The surface covered by the binder lay across strands and loops of the C2 domain of rat synaptotagmin-5, with a small contribution from a helix. It offered a mixture of aromatic rings, charged and polar side chains, and exposed backbone. The binder was a 92-residue miniprotein that met this surface with its first two helices. Nothing here was measured: every structure and every outcome was computed.

Target sequence: QLGRLQYSLDYDFQTGQLLVGILQAEGLAALDLGGSSDPYVSVYLLPDKRRRHETKVHRQTLNPHFGETFAFKVPYVELGGRVLVMAVYDFDRFSRNDAIGEVRVPMSSVNLGRPVQAWR

Starting binder sequence: SDGLSLEERKAAMRAELLDDMRYHFPRFLRYHAKNAGKKEGLDEQLEAAIAALRVYIVDRWRAEFGDEGVDEVERQFDEEEAKFRRKLAALQ

In silico complex, binder last:
């Protein structure tokens, strides 16, 4: 019902960074009367809820193509305790509590030896 | 069961981990060559990268087979690291 999100994960051992690509979303739920939304994605690594990256807002679409990549500086040995959250919001919503949907990826569940791309 | 013996599964993982090493070491070399003379702390950053890769490789093995055979995985890593360091020295 809430659609799905295509994303990529790549851990750069050289720089100590997790690279998170927010590629596109598909089939997002329309929450306003116009049958569309103005989606953007907020990206963060739990337990840290304050350091977030946000994509640009894409107006009037339920199938946005974001194509943005964000970096999180995290030593490899600390990454397994983190949970990646990719939360989709509608920009025109007055309350930030009303996410369209979210994807949570426990970093312990991902083999980061190579770049990966997935839909969720 | 997949029909593979324990020793066959270990050999397959050693090959997979070797492939991972051979994916990353050339990337470290290219990064170092690109940034030589342009960035402070490059040697320290490289040592940290190699150390983190070793942790990843060993963690993958231990998750599947525990401590048995870790010394061979470490020797394999040391060999690939030595090859990398010879190539790095040749860039100087």
């Amino acid at each position: 019902q809430l659609g799905r999100l295509q994303y990529s994960l790549d851990y750069d051992f050289q720089t100590g960074q997790l690279l998170v690509g927010i590629l596109q979303a598909e089939g997002l739920a329309a929450l306003d009367l116009g049958g569309s939304s103005d989606p953007y994605v907020s990206v963060y690594l739990l337990p840290d809820k304050r350091r977030r990256h946000e994509t640009k807002v894409h107006r009037q679409t339920l199938n946005p193509h974001f194509g943005e990549t964000f970096a999180f500086k995290v030593p490899y040995v600390e990454l397994g305790g983190r949970v990646l959250v990719m939360a989709v919001y509608d920009f025109d919503r007055f309350s930030r509590n009303d996410a369209i949907g979210e994807v949570r990826v426990p970093m312990s569940s991902v083999n980061l030896g190579r770049p990966v791309q997935a839909w969720r | 069961s997949d029909g593979l013996s324990l020793e066959e599964r270990k050999a397959a993982m050693r090959a997979e981990l070797l492939d991972d090493m051979r994916y990353h070491f050339p990337r470290f070399l290219r990064y170092h060559a690109k940034n030589a003379g342009k960035k402070e702390g490059l040697d320290e950053q490289l040592e940290a990268a190699i150390a983190a890769l070793r942790v990843y490789i060993v963690d993958r093995w231990r998750a599947e087979f525990g401590d048995e055979g870790v010394d061979e995985v470490e020797r394999q890593f040391d060999e690939e690291e030595a090859k990398f360091r010879r190539k790095l020295a040749a860039l100087q």

In the starting model, binder residues H24, F28, A52, L53 and Y56 gathered around the target's F13, while the binder's D19 and D20 formed salt bridges with target R114. Each candidate was made from, and compared with, the best design so far, called the template.

The first candidate combined Q45N and R60S in helix 2. Q45 had hydrogen-bonded to the backbone of target Q14, and R60 had grazed target N111. Scored against the target, the variant showed a predicted loss in affinity. N45 kept the backbone bond and added contacts with the same glutamine, but S60 made no lasting contact. Either shortening could have been responsible, and the contacts did not settle which.

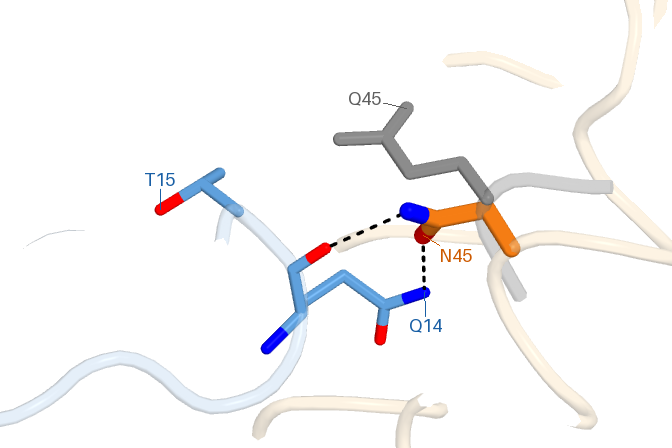
Q45N beside target Q14 and T15, with the old side chain in gray, the new one in orange and target residues in blue. Dashes in these pictures mark polar contacts in a single prediction; the discussion ignores those that don't recur across predictions.

A52V and L53Y enlarged neighboring helix 2 residues that both rested against target F13. When they were introduced, the modelled complex was far weaker. No reliable binding arrangement emerged, possibly because the space around that ring could not take the added bulk.

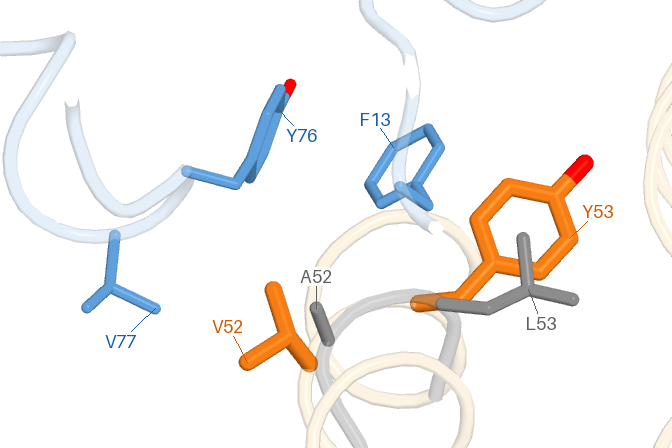
A52V and L53Y with target F13, Y76 and V77.

Two changes were then made to the binder: Y23E and A52L. Y23, in helix 1, had lain against target R114 and P115, and A52 against target F13. The predicted outcome for binding was a steep decline. The binder could not be placed with confidence, and either the lost aromatic surface or crowding by leucine might have been the cause.

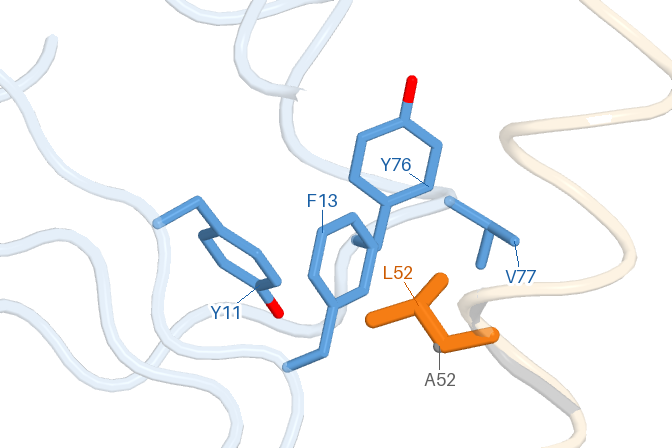
A52L, laid onto the template's pose, with target Y11, F13, Y76 and V77.

F28Y added a hydroxyl to a helix 1 ring that touched target F13 and Q14. It was worth a look, because it severely impaired predicted binding. The model found no convincing way to seat the binder. A hydroxyl needs both room and a hydrogen-bond partner, and this spot may have offered neither.

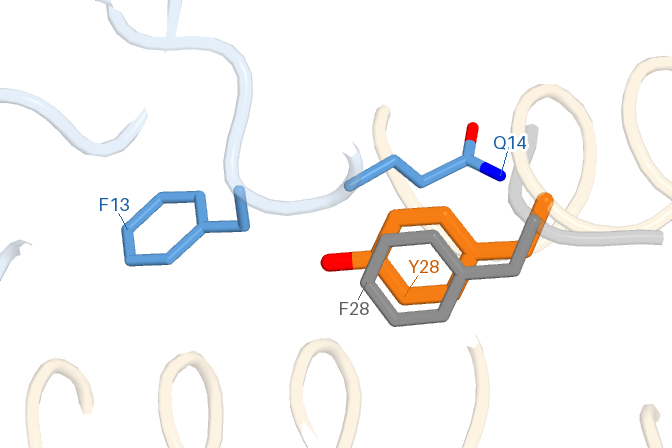
F28Y with target F13 and Q14.

L53F put an aromatic ring in place of the leucine beside target F13. I'd call it a heavy loser for predicted binding. Again the binder's position was uncertain. Together with the earlier candidate containing L53Y, this suggested that a rigid ring fitted poorly where the smaller leucine had sat.

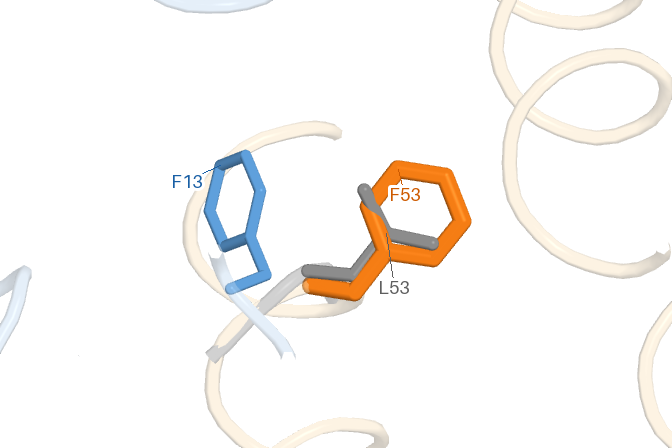
L53F, laid onto the template's pose, with target F13.

The next candidate paired H32Q in helix 1 with V55A in helix 2. H32 had made no consistent contact, whereas V55 had leaned on target Y76 and V77. Against the target, this variant showed a computed gain in affinity. Q32 brushed target Q14, A55 still met target Y76, and the binder's R27 now pressed against target D12. A smaller residue at 55 may have let the helices settle differently, but neither replacement was tested alone. Both were carried into the new template.

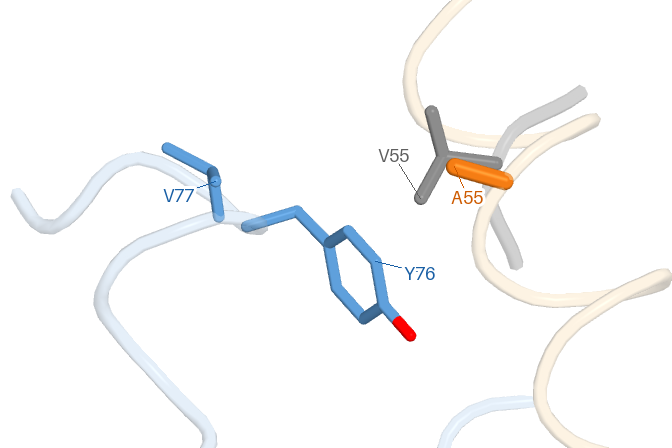
V55A with target Y76 and V77.

R27N replaced a helix 1 arginine that, in this template, formed salt bridges with target D10 and D12. With it in place, the predicted complex was much weaker. N27 had no stable contact, and the binder's H24 and Y56 lost their hydrogen bonds to the backbone of target L112. Asparagine probably lacked both the reach and the charge to hold the acidic strand.

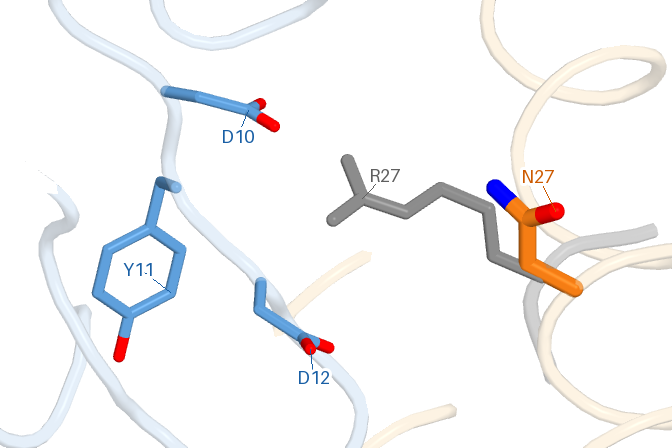
R27N with target D10, Y11 and D12.

Another change was made at that position, R27I, exchanging the partner of target D10 and D12 for a branched hydrocarbon. The computed outcome was a sharp decline in binding. No dependable model of the complex resulted, consistent with a nonpolar side chain being a poor match for two carboxylates.

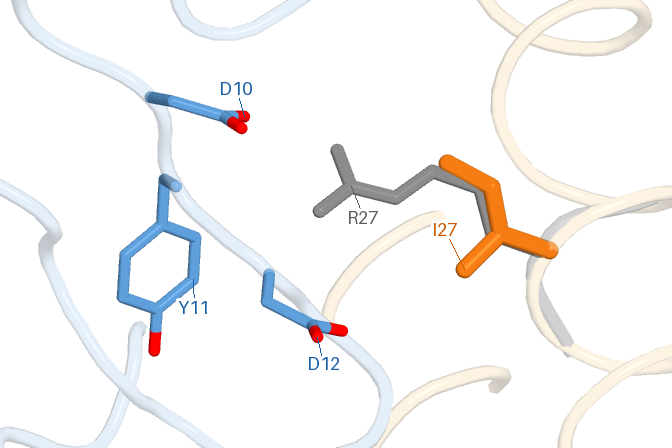
R27I, laid onto the template's pose, with target D10, Y11 and D12.

F28M and Q32M placed two methionines in helix 1, where F28 had contacted target F13 and Q14, and Q32 had skimmed the latter. The pair deserved a look, because it greatly impaired modelled binding. M28 had no regular partner, and M32 met target F94, outside the original site. The binder also lost the R27 salt bridge to target D12 and the Y56 hydrogen bond to target N111. It had apparently shifted, perhaps for want of the ring at 28.

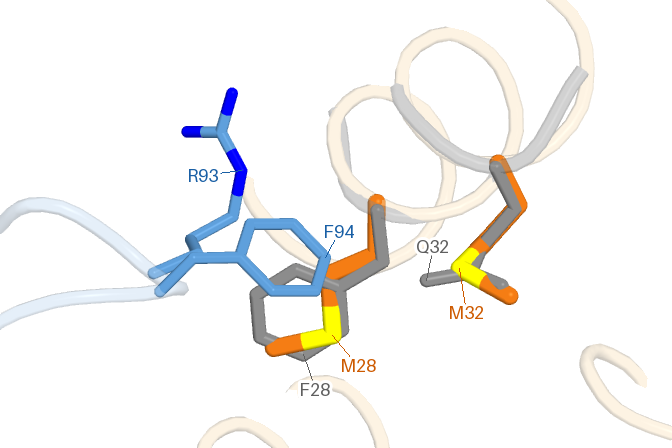
F28M and Q32M with target R93 and F94, the old binder laid onto the new pose.

D20G removed a helix 1 side chain that, in the current template, sat against target G113. I'd call it a winner for predicted binding. G20 only just reached that glycine, and no new contact explained the gain. One possibility was that a carboxylate so near the loop backbone had cost more in lost hydration than it returned. D20G joined H32Q and V55A in the template.

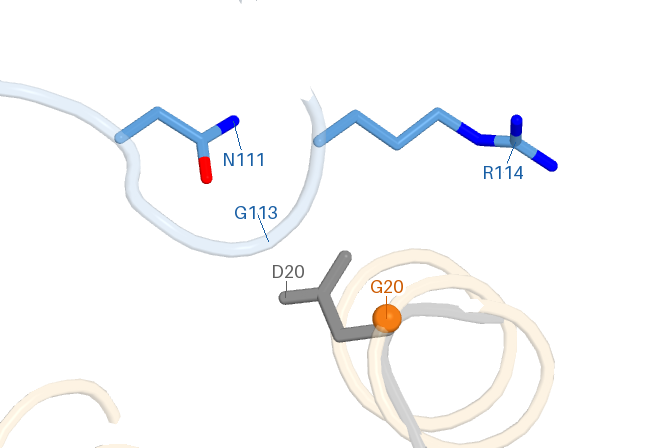
D20G with target N111, G113 and R114.

G20S and H24R came next. G20 had lightly touched target G113, while H24 had nestled against target F13 and G113 and hydrogen-bonded to the backbone of target L112 and G113. Scored against the target, the variant showed essentially no change in predicted affinity. S20 met target G113, and R24 kept the backbone bonds, added one to target Y11 and formed a salt bridge with target D10. However, the binder's R27 let go of target D12, so gains and losses may have cancelled. The template was kept.

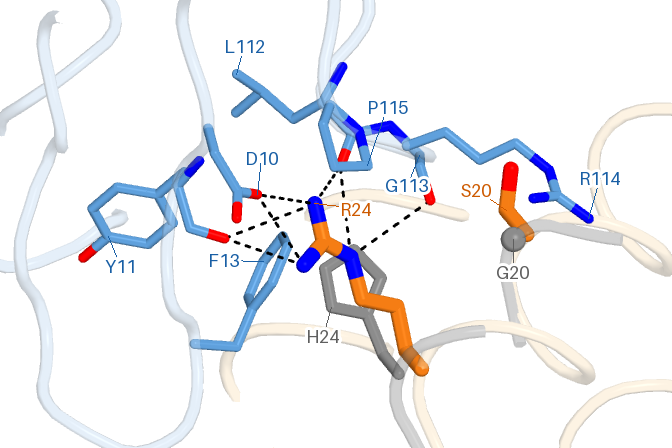
H24R and G20S with target D10, Y11, F13 and the loop from L112 to P115.

A55V and D59I altered two helix 2 residues facing target Y76, which A55 had touched and D59 had hydrogen-bonded. When they were introduced, the computed complex was weaker. V55 still met the tyrosine, as did the binder's A52, but I59 hardly reached it, and the binder's A49 parted from target Q14. The lost hydrogen bond and the restored bulk at 55 were both plausible causes.

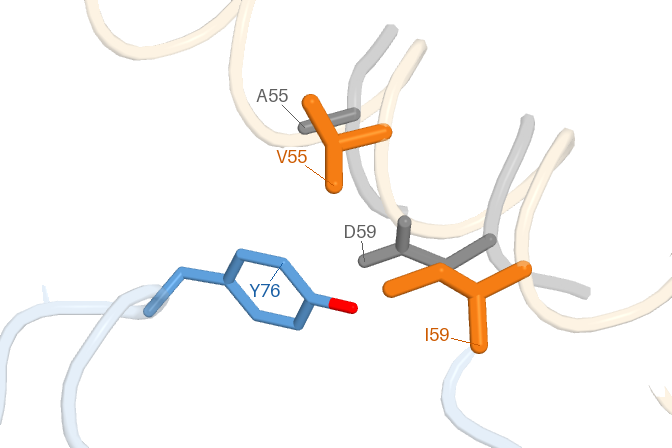
A55V and D59I with target Y76.

A single change followed, H24E, at the histidine that lay against target F13 and bonded to the backbone of target L112 and G113. The outcome for predicted binding was a large decline. E24 stayed against the ring but lost those bonds. Unlike histidine and arginine, a charged glutamate cannot donate hydrogen bonds to backbone carbonyls, which likely explained the difference.

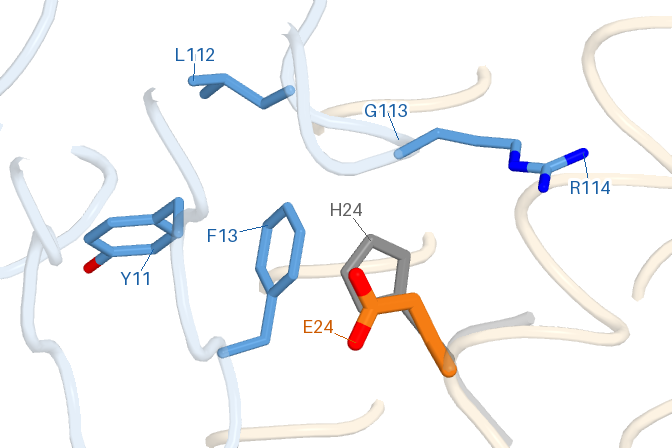
H24E with target Y11, F13, L112, G113 and R114.

D19Q and Y56W changed one residue in each helix. D19 had paired with target R114. Y56 had fitted among target F13, Y76, L112 and G113, hydrogen-bonding to target N111 and the adjoining backbone. The candidate was worth a look, because it scarcely moved expected binding. Q19 gave up the salt bridge and W56 the hydrogen bonds, but the larger ring covered the same residues, and the binder's Y23 gained a bond to target D10. These may have compensated, and the template stayed as it was.

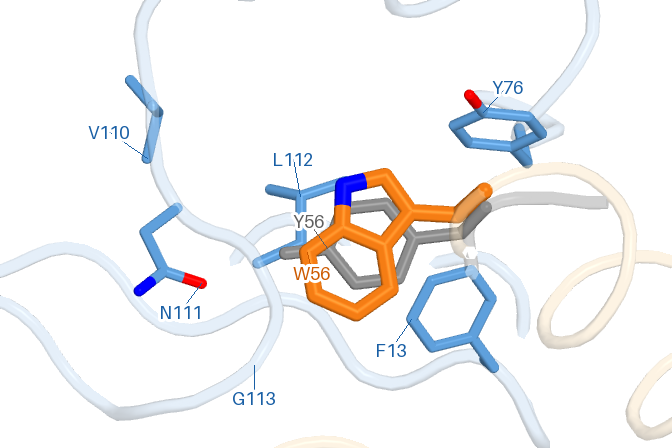
Y56W with target F13, Y76 and V110 through G113.

Q32M and Y56F replaced a glutamine in faint contact with target Q14 and removed the hydroxyl that bonded to the target's N111 loop. I'd call the pair neutral for predicted binding, and it was not adopted. M32 remained peripheral, F56 preserved the ring contacts, and the binder's Q45 gained a hydrogen bond to target Q14. As with tryptophan, the ring at 56 seemed to matter more than the hydroxyl.

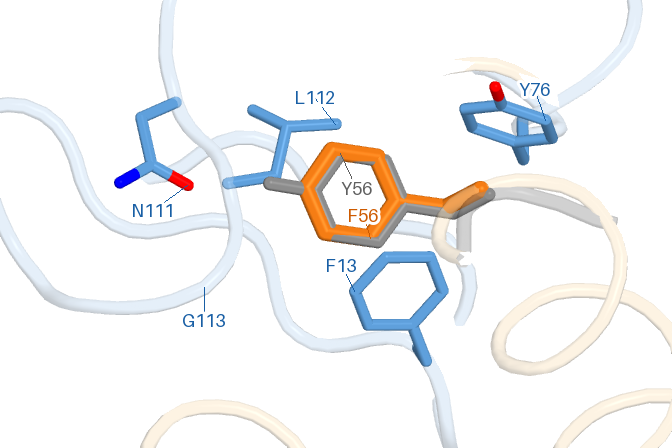
Y56F with target F13, Y76, N111, L112 and G113.

Y23I and A52V introduced branched side chains where Y23 had covered target R114 and P115 and A52 had adjoined target F13. Assessed against the target, the variant showed a loss in modelled affinity. V52 reached target Y76 as well, but I23 no longer touched the proline, and the salt bridges from binder D19 to target R114 and from binder R27 to target D12 disappeared. Either replacement might have nudged helix 1 out of position.

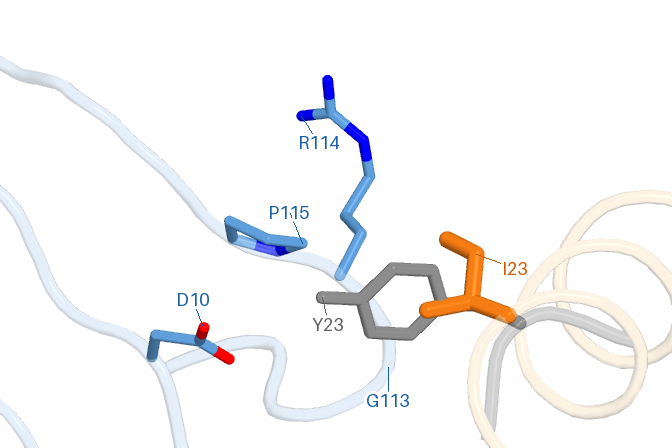
Y23I with target D10, G113, R114 and P115.

R27P and A52L replaced the arginine that bridged target D10 and D12 and the alanine next to target F13. Once they were introduced, the predicted complex was far weaker. P27 made no persistent contact, L52 only grazed target F13 and V77, and the binder's A55 left target Y76. Proline removed the charge and probably distorted the helix, while leucine may have held helix 2 away from the surface.

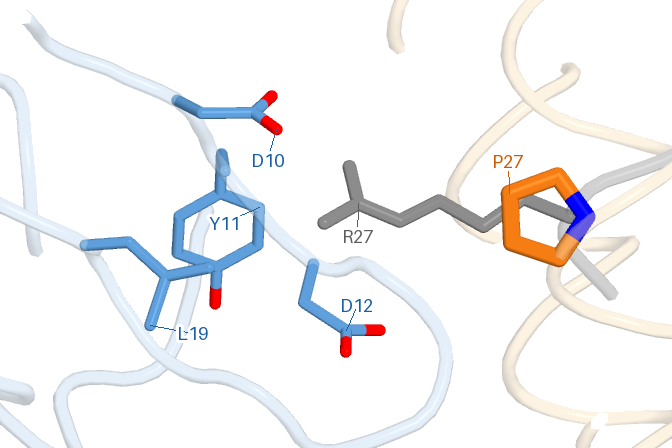
R27P with target D10, Y11, D12 and L19.

The best design overall carried D20G, H32Q and V55A, and its predicted binding was far better than that of the start.

Final binder sequence: SDGLSLEERKAAMRAELLDGMRYHFPRFLRYQAKNAGKKEGLDEQLEAAIAALRAYIVDRWRAEFGDEGVDEVERQFDEEEAKFRRKLAALQ

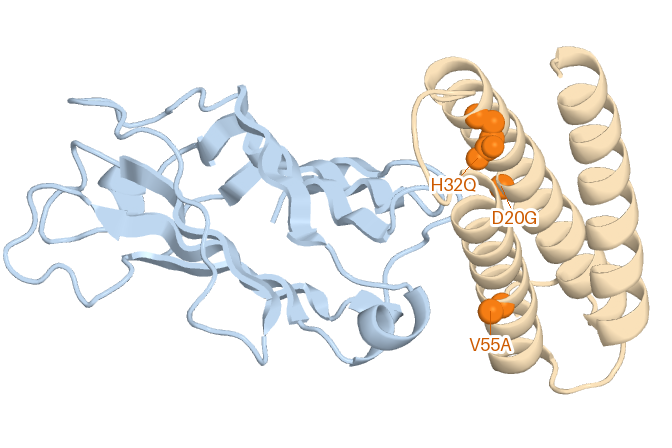
The whole final complex, with the target in pale blue, the binder in pale orange and the side chains that differ from the start as orange spheres.

The predictions favored a close, mostly nonpolar fit around target F13, built from phenylalanine at binder position 28, alanine at 52, leucine at 53 and an aromatic ring at 56, where tyrosine, phenylalanine and tryptophan all appeared acceptable. They also favored two polar anchors: arginine at 27, facing target D10 and D12, and a hydrogen-bond donor at 24, histidine or arginine, facing the backbone of target L112 and G113.

Around that core, the models preferred glycine to aspartate at binder position 20. Support for Y23, Q32, A55 and D59 in the binder was less direct, since it came only from paired replacements. What the predictions argued against was a tyrosine at 28, a ring at 53, an acid at 24, an uncharged residue at 27 and, though never tested alone, anything bulkier than alanine at 52.